# Designing a minibinder against SdpR

A phenylalanine on one helix of SdpR, a bacterial transcriptional repressor, sits amid a nonpolar patch with polar residues around its rim. This patch was the site for a 66-residue helical minibinder.

Target sequence: MSTEEKKPEEGGVAGETDAGSCDCDYRTLVGVFKALSDESRQKILLALEEEGEMRVADLVKRFHISQPTMSHHLGVLRNSGLVNDRREGQSVYYSVNRRWLSDCCGGYLSRFDFDED

Starting binder: MRSRKEKAEFLAKEFLRVFKKETKGKNSEEIKKILKEAFKIIFKLIFGDYDEDIEKFIEKEIKKLQ

A model of the two together, with the target as the first chain:
């Protein structure tokens, strides 16, 4: 029985401690692209962008899908870096990680531009 | 100058490559709709805007998908 080969880090290595790190690379961009290759996740992200921040319960109501399905989509979005979560009391809120994407991923792409002085 | 347009073209091509793998089996019209919205979202989030020149380029690349 090989129970030790499994890592308990299924929430992603990123956790909250990576939210402030600019470790964007090609694999990070690929993850973002994969997360957006789903219509439901696109609509969820657009709703968060427009509202600024939403509780999971409000997202479930707005999209008329089960909470496990919504939690799955939000997990995929969070692991890609597209959204952040925060807890306040019994509520979990999600928001678009716009600043991180603009600063980190935009900065990464600029490293391939040799035309600047 | 290699600038925002060239970076946008690089992202579009890489995203199309990844997108095809993730959307295998979907019909052409559904794929084009999903792809168009994904570009709009990504470009706005990464570059801060989504202008008409980028949109026209993306529409052109999407038509190549059949």
């Amino acid at each position: 029985m090989s129970t030790e080969e499994k890592k308990p880090e299924e929430g992603g290595v990123a956790g909250e401690t990576d939210a402030g790190s600019c470790d964007c690379d090609y694999r990070t961009l690929v993850g973002v692209f994969k997360a957006l290759s789903d219509e439901s996740r696109q609509k969820i992200l657009l709703a968060l962008e427009e509202e600024g921040e939403m509780r999971v319960a409000d997202l479930v109501k707005r999209f008329h899908i089960s909470q496990p399905t919504m939690s799955h989509h939000l997990g995929v979005l969070r692991n890609s870096g597209l959204v952040n979560d925060r807890r306040e009391g019994q509520s979990v809120y999600y928001s678009v990680n716009r600043r991180w994407l603009s600063d980190c991923c935009g900065g990464y792409l600029s490293r391939f531009d040799f035309d600047e002085d | 100058m290699r600038s925002r347009k060239e970076k946008a073209e690089f992202l579009a091509k890489e995203f199309l490559r990844v997108f095809k793998k993730e959307t295998k089996g979907k019909n052409s019209e559904e794929i084009k709709k999903i792809l168009k919205e994904a570009f709009k979202i990504i470009f706005k989030l990464i570059f801060g805007d989504y202008d008409e020149d980028i949109e026209k380029f993306i529409e052109k690349e999407i038509k190549k998908l059949q």

Structures and outcomes alike were computed rather than measured, so every statement about binding is a prediction from a modelled interface.

In the starting model, binder helix 1 ran past target Y26, the central F33 and S37, while helix 2 lay against target L36, Q42 and L101. Each variant was made from the working design, the best so far, and compared with it.

## The nonpolar patch and its rim

The predicted effect of F15→L on affinity was neutral. Binder F15, in helix 1, had rested on target F33; leucine kept that contact and also reached target L29. Neighbouring contacts shifted, but an aromatic ring seemed unnecessary here. The starting binder remained the working design.

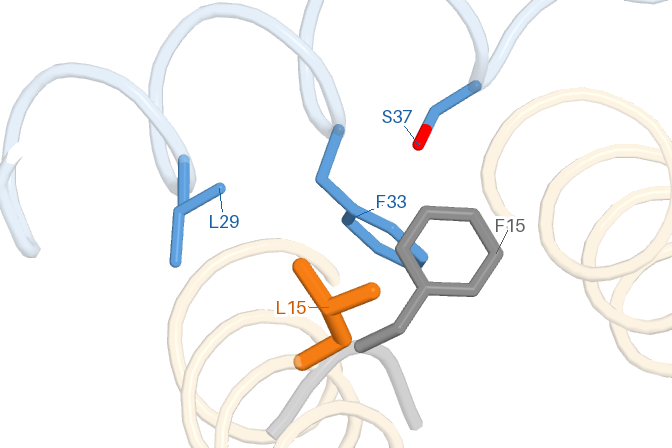
F15→L near target L29, F33 and S37, with the old side chain gray, the new one orange and target residues blue. Throughout, dashed lines are the polar contacts of just the one model drawn; the description keeps to bonds found in a majority of the models.

When the binder underwent F10→D + I46→L, its complex was predicted to form less readily. Binder F10 had touched target L109, and binder I46, in helix 2, had touched target C105 and L109. The variant could not be placed reliably, so its contacts were unknown. Putting a charge against a nonpolar surface was a plausible cost, although the leucine may also have mattered.

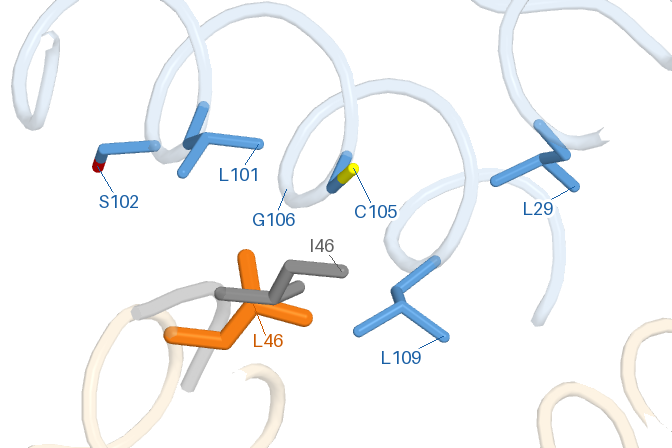
I46→L near target L29, L101, C105 and L109.

Introduced together, E22→I + A38→K were a large predicted setback. Binder E22 had lain against target K34 and S37, while binder A38, in helix 2, grazed target L36 and Q42. Again the model gave no trustworthy arrangement. A long, charged lysine may not have fitted where alanine had, but the two changes could not be separated.

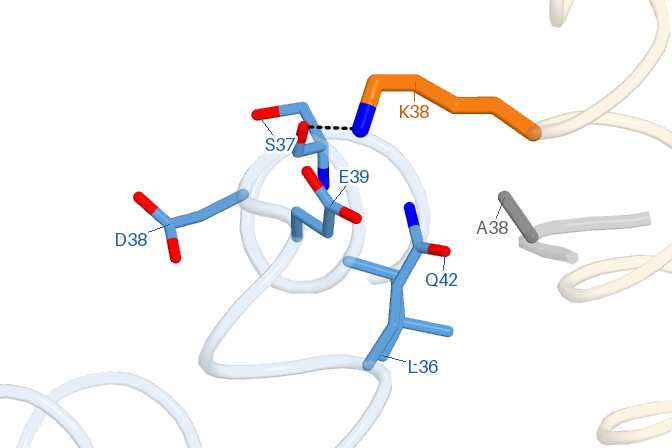
A38→K near target L36, S37, E39 and Q42.

After R2→P + F15→G, predicted affinity was higher. Binder R2, in the opening loop, had touched target D113, whereas proline just brushed target L109 and S110. Glycine at 15 scarcely reached target F33, but binder F39 now met that ring, and binder K7 gained target L109. Removing bulk may have let the helices settle differently, though neither change could be credited alone. This became the working design.

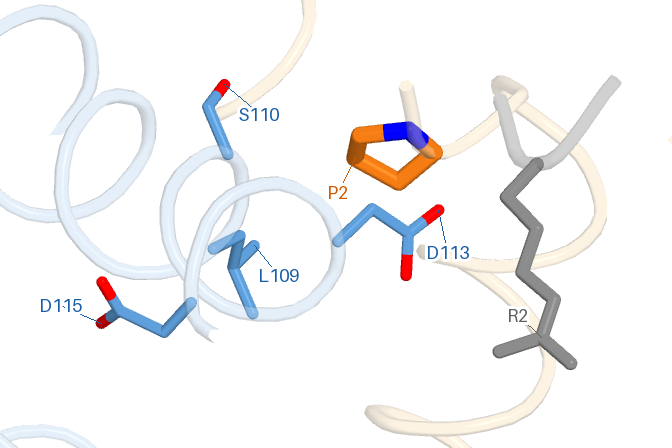
R2→P near target L109, S110, D113 and D115.

For K32→R, no effect on affinity was expected. Neither lysine nor arginine at this helix 2 position held a lasting contact with the target, and the positive charge was preserved. Binder F39 lost its contact with target F33 without evident cost. The change was not kept.

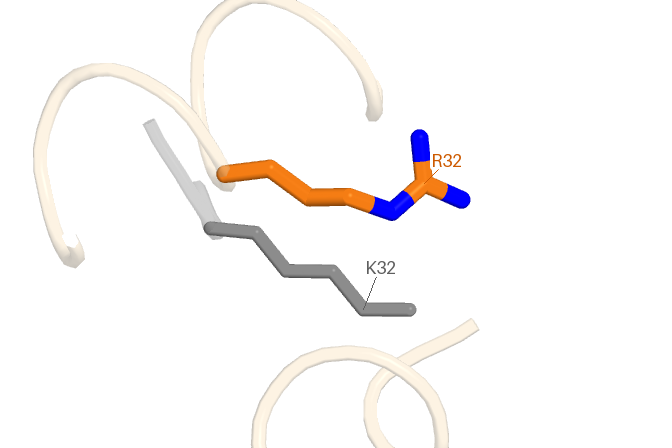
K32→R, with no target residue close enough to draw.

## The polar edge around target S37

With E22→T, the complex was predicted to form about as readily. Binder E22 had leaned on target K34 and S37; the shorter threonine only skimmed K34, while binder E37 picked up target Q42. A negative charge at 22 therefore seemed dispensable, even beside a lysine. The working design kept glutamate.

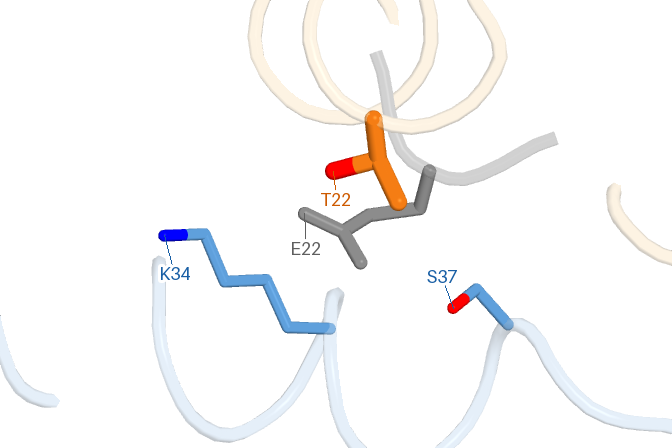
E22→T near target K34 and S37.

In helix 2, E37→Y + A38→Q amounted to a predicted setback. Binder E37 had lightly touched target Q42 and L46, and tyrosine grazed only Q42. Unlike the small alanine, glutamine at 38 pressed against target F33 and L36 and hydrogen-bonded to the F33 backbone and to S37. These added contacts did not explain the loss, although burying a polar amide can cost more than its hydrogen bonds repay.

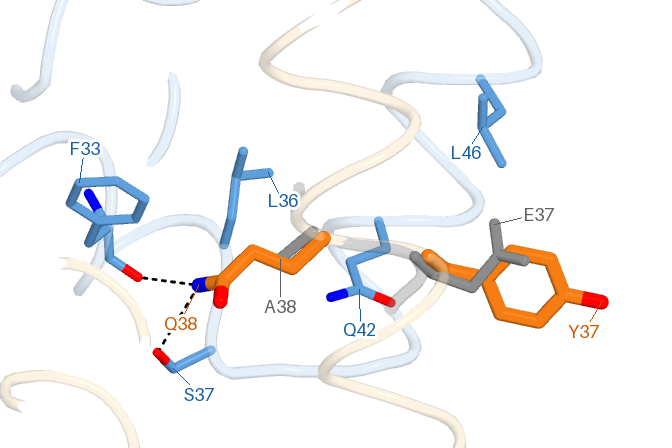
E37→Y + A38→Q near target F33, L36, S37, Q42 and L46.

Following T23→L + E59→D, modelled affinity rose. Binder T23, in helix 1, had made no stable contact, but leucine reached target S37. Position 59, in helix 3, stayed clear of the target with either acid. Binder E6 also gained target F114, and binder E37 gained target Q42. Extra packing by leucine was the more direct explanation, though it was not tested alone. Both changes entered the working design.

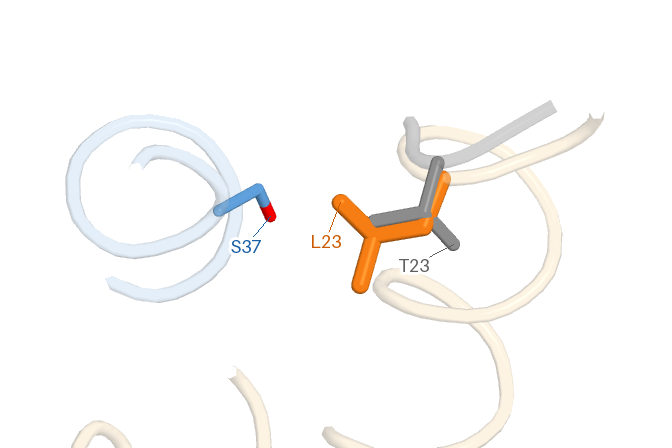
T23→L beside target S37.

## Target Y26 and the centre of the site

The computed effect of K13→V + E14→D was strongly detrimental. Binder position 13 engaged the target with neither residue. Binder E14 had both packed against and hydrogen-bonded to target Y26; aspartate, one carbon shorter, kept the packing but bonded to target Y108 instead. Binder K7 also lost its hydrogen bond to target S110. Glutamate's reach may have mattered, and valine, a poorer helix former than lysine, may have added to the loss.

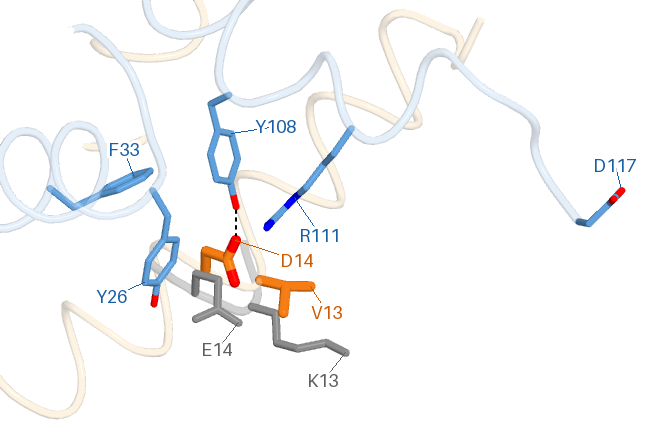
K13→V + E14→D near target Y26, F33, Y108 and R111.

Once the binder carried I42→T, the complex was expected to form less readily. Binder I42, in helix 2, had covered target F33 and L36, and threonine retained only F33. Both side chains are branched, but threonine is smaller and bears a hydroxyl. This single change suggested that the centre needed nonpolar bulk at 42.

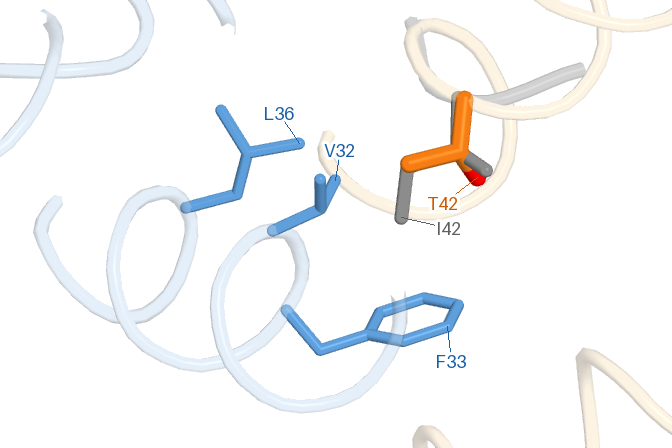
I42→T near target V32, F33 and L36.

## The ends of binder helix 1

Made together, E22→D + L23→M were a setback for predicted binding. Aspartate traded binder E22's packing on target K34 and S37 for a hydrogen bond to S37, while methionine touched S37 just as binder L23 had. Since threonine at 22 had been tolerated, lost packing alone was an unconvincing explanation. Aspartate's weak helix preference or methionine's flexibility may have contributed.

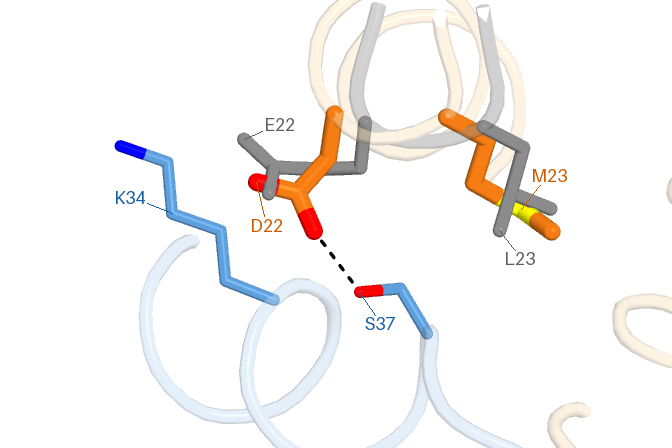
E22→D + L23→M near target K34 and S37.

After K7→E + L23→N, predicted affinity was lower. Binder K7 had lain along target L109 and S110, hydrogen-bonding to the serine; glutamate instead formed a salt bridge with target R111 and touched F112. Asparagine at 23 replaced leucine's packing with a hydrogen bond to the target S37 backbone. The binder shifted, and its P2 and E6 left target F114. The new polar bonds apparently did not compensate for what was lost.

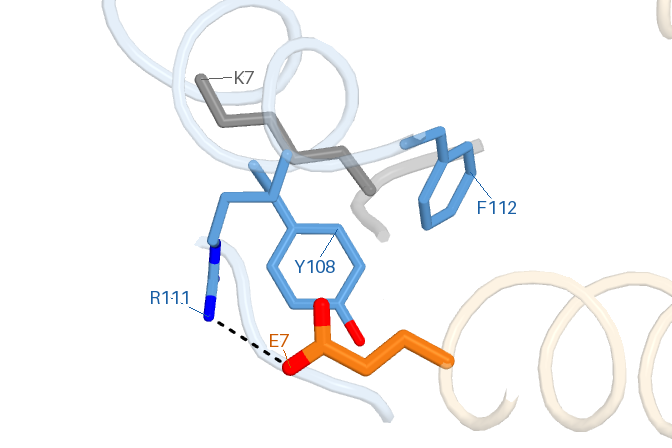
K7→E near target Y108, R111 and F112, with the old binder laid onto the new pose.

For F19→M, the predicted effect on affinity was beneficial. Binder F19, in helix 1, had contacted target F33 and S37, while methionine contacted only F33. The contacts alone did not explain the gain, but a flexible nonpolar chain may have fitted against the target's ring more comfortably than a second rigid ring. Methionine was carried into the working design.

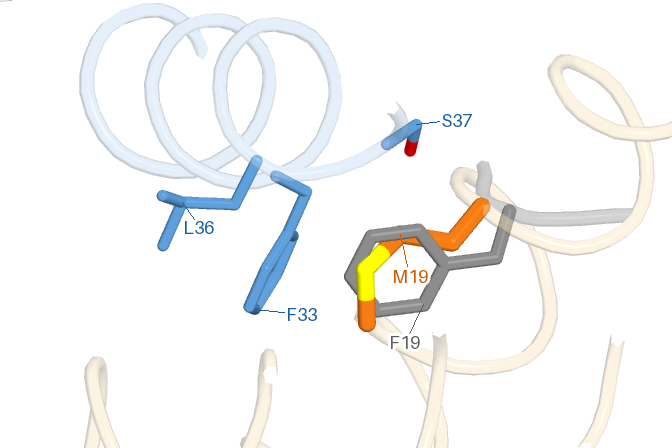
F19→M near target F33, L36 and S37.

When K7→Y + E22→D were introduced, the complex was predicted to form far less readily. Tyrosine at 7 met target Y108, L109 and F112 but lacked lysine's hydrogen bond to S110, and binder P2 and E6 again lost target F114. Aspartate at 22 touched target S37 but no longer K34. Both positions had featured in earlier unfavourable pairs, so either change could have been responsible.

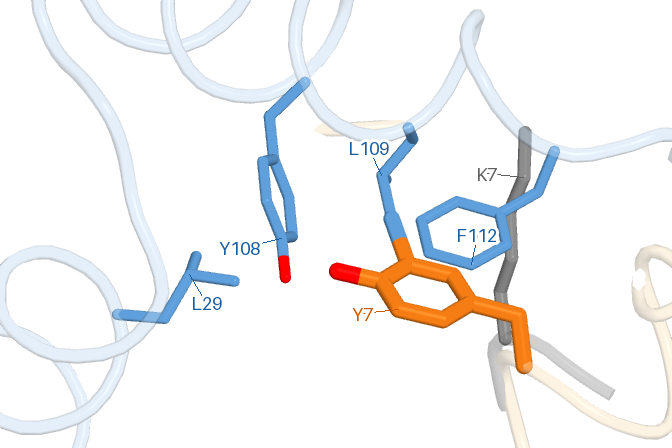
K7→Y near target L29, Y108, L109 and F112, with the old binder laid onto the new pose.

## Outer positions and the face of helix 2

In this binder, K20→A was a neutral change for predicted binding. Although next to binder M19, position 20 had no persistent target contact as lysine or alanine. Trimming it apparently removed nothing the interface used, and the working design stayed as it was.

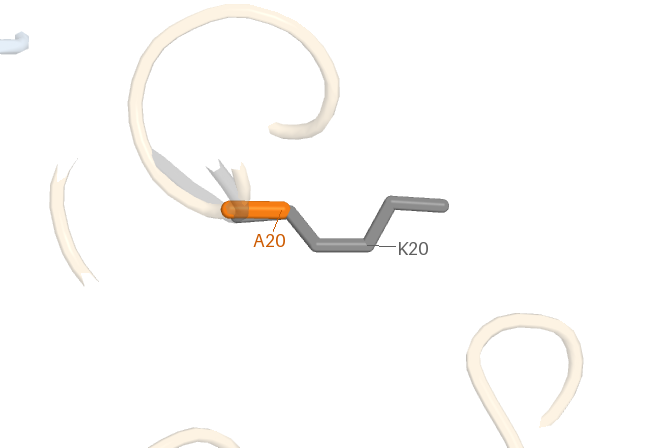
K20→A, with no target residue near enough to show.

After R4→L + A38→G, computed affinity was about the same. Binder position 4 stayed off the target, and glycine at 38 skimmed target L36 and Q42 as alanine had. Binder M19 gained target L36 while binder I41 lost it. Alongside the lysine and glutamine variants, this hinted that position 38 suited small residues. Neither change was retained.

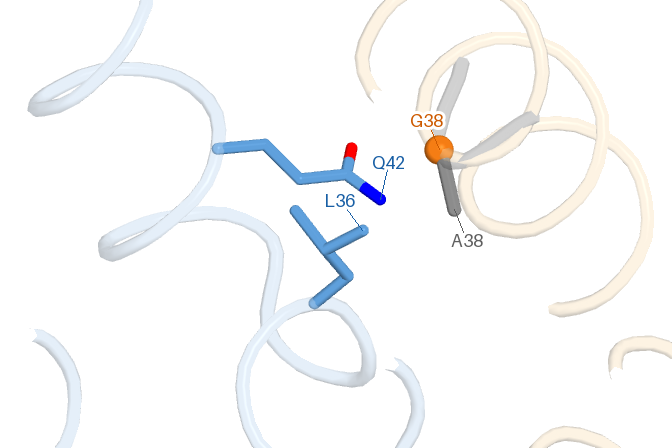
A38→G near target L36 and Q42.

The modelled effect of K21→E was negligible. Neither residue at this helix 1 position made a steady contact with the target, which probably explained why even reversing the charge mattered so little. Lysine stayed.

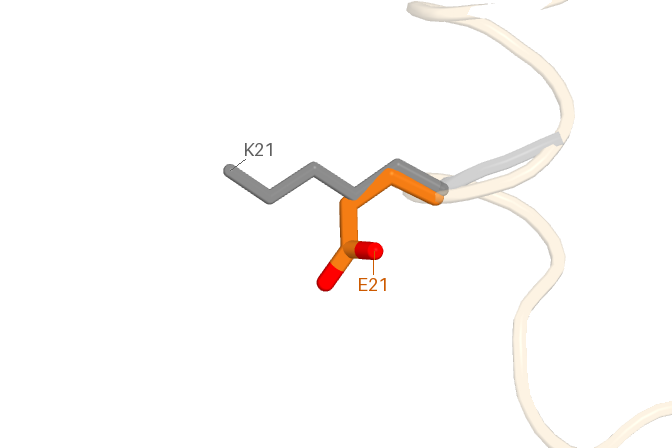
K21→E, with no target residue within drawing range.

With P2→V + I41→W, the complex was expected to form less readily. Valine at 2 touched target D113 in place of S110 and F114. Binder I41 had rested on target L36, Q42 and L46; tryptophan kept L36, reached target L45, L82, V96 and L101, and hydrogen-bonded to target E49. However, binder I42 lost target F33, and binder E6 lost target F114. The large ring may have disturbed neighbouring packing, though losing proline could also have counted.

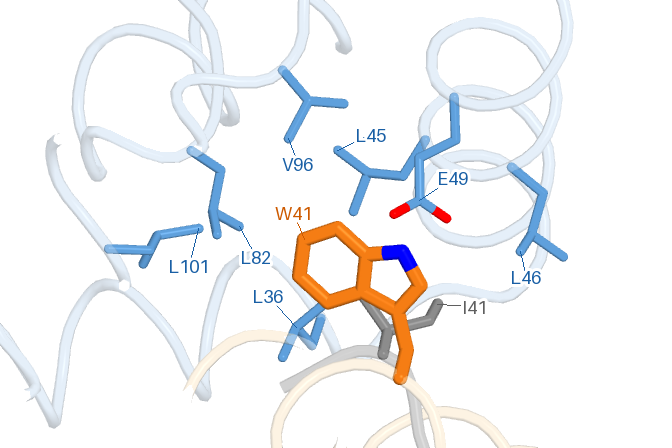
I41→W near target L36, L45, L46, E49, L82, V96 and L101.

## The whole interface

The best design combined R2→P + F15→G + F19→M + T23→L + E59→D. It was predicted to bind far better than the starting binder, and its interface was modelled with confidence.

Final binder: MPSRKEKAEFLAKEGLRVMKKELKGKNSEEIKKILKEAFKIIFKLIFGDYDEDIEKFIDKEIKKLQ

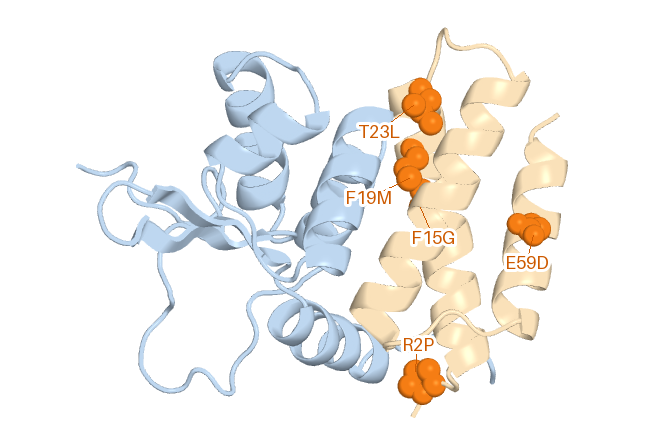
The final complex, with the target pale blue, the binder pale orange and side chains that differ from the start as orange spheres.

The predictions favoured nonpolar side chains of moderate size over target F33 and L36, supplied by binder V18, M19, I41 and I42. Single changes supported methionine over phenylalanine at 19 and isoleucine over threonine at 42. Binder F10 and L11 covered target L109, while binder L45 and I46 met target L101 and C105.

At the rim, the favoured design had binder E14 and R17 hydrogen-bonding to target Y26, binder K7 bonding to target S110, and binder K33 pairing with target E39. Paired changes, which were less conclusive, pointed to proline at binder position 2, glycine at 15, leucine at 23 and a small residue at 38.

The predictions argued against a polar residue at binder position 42 and, more tentatively, against aspartate at 10, 14 or 22, replacing K7, or adding bulk at 38 or 41. Extra contacts often accompanied weaker predicted binding, so the models favoured a close fit that preserved the existing packing and hydrogen bonds.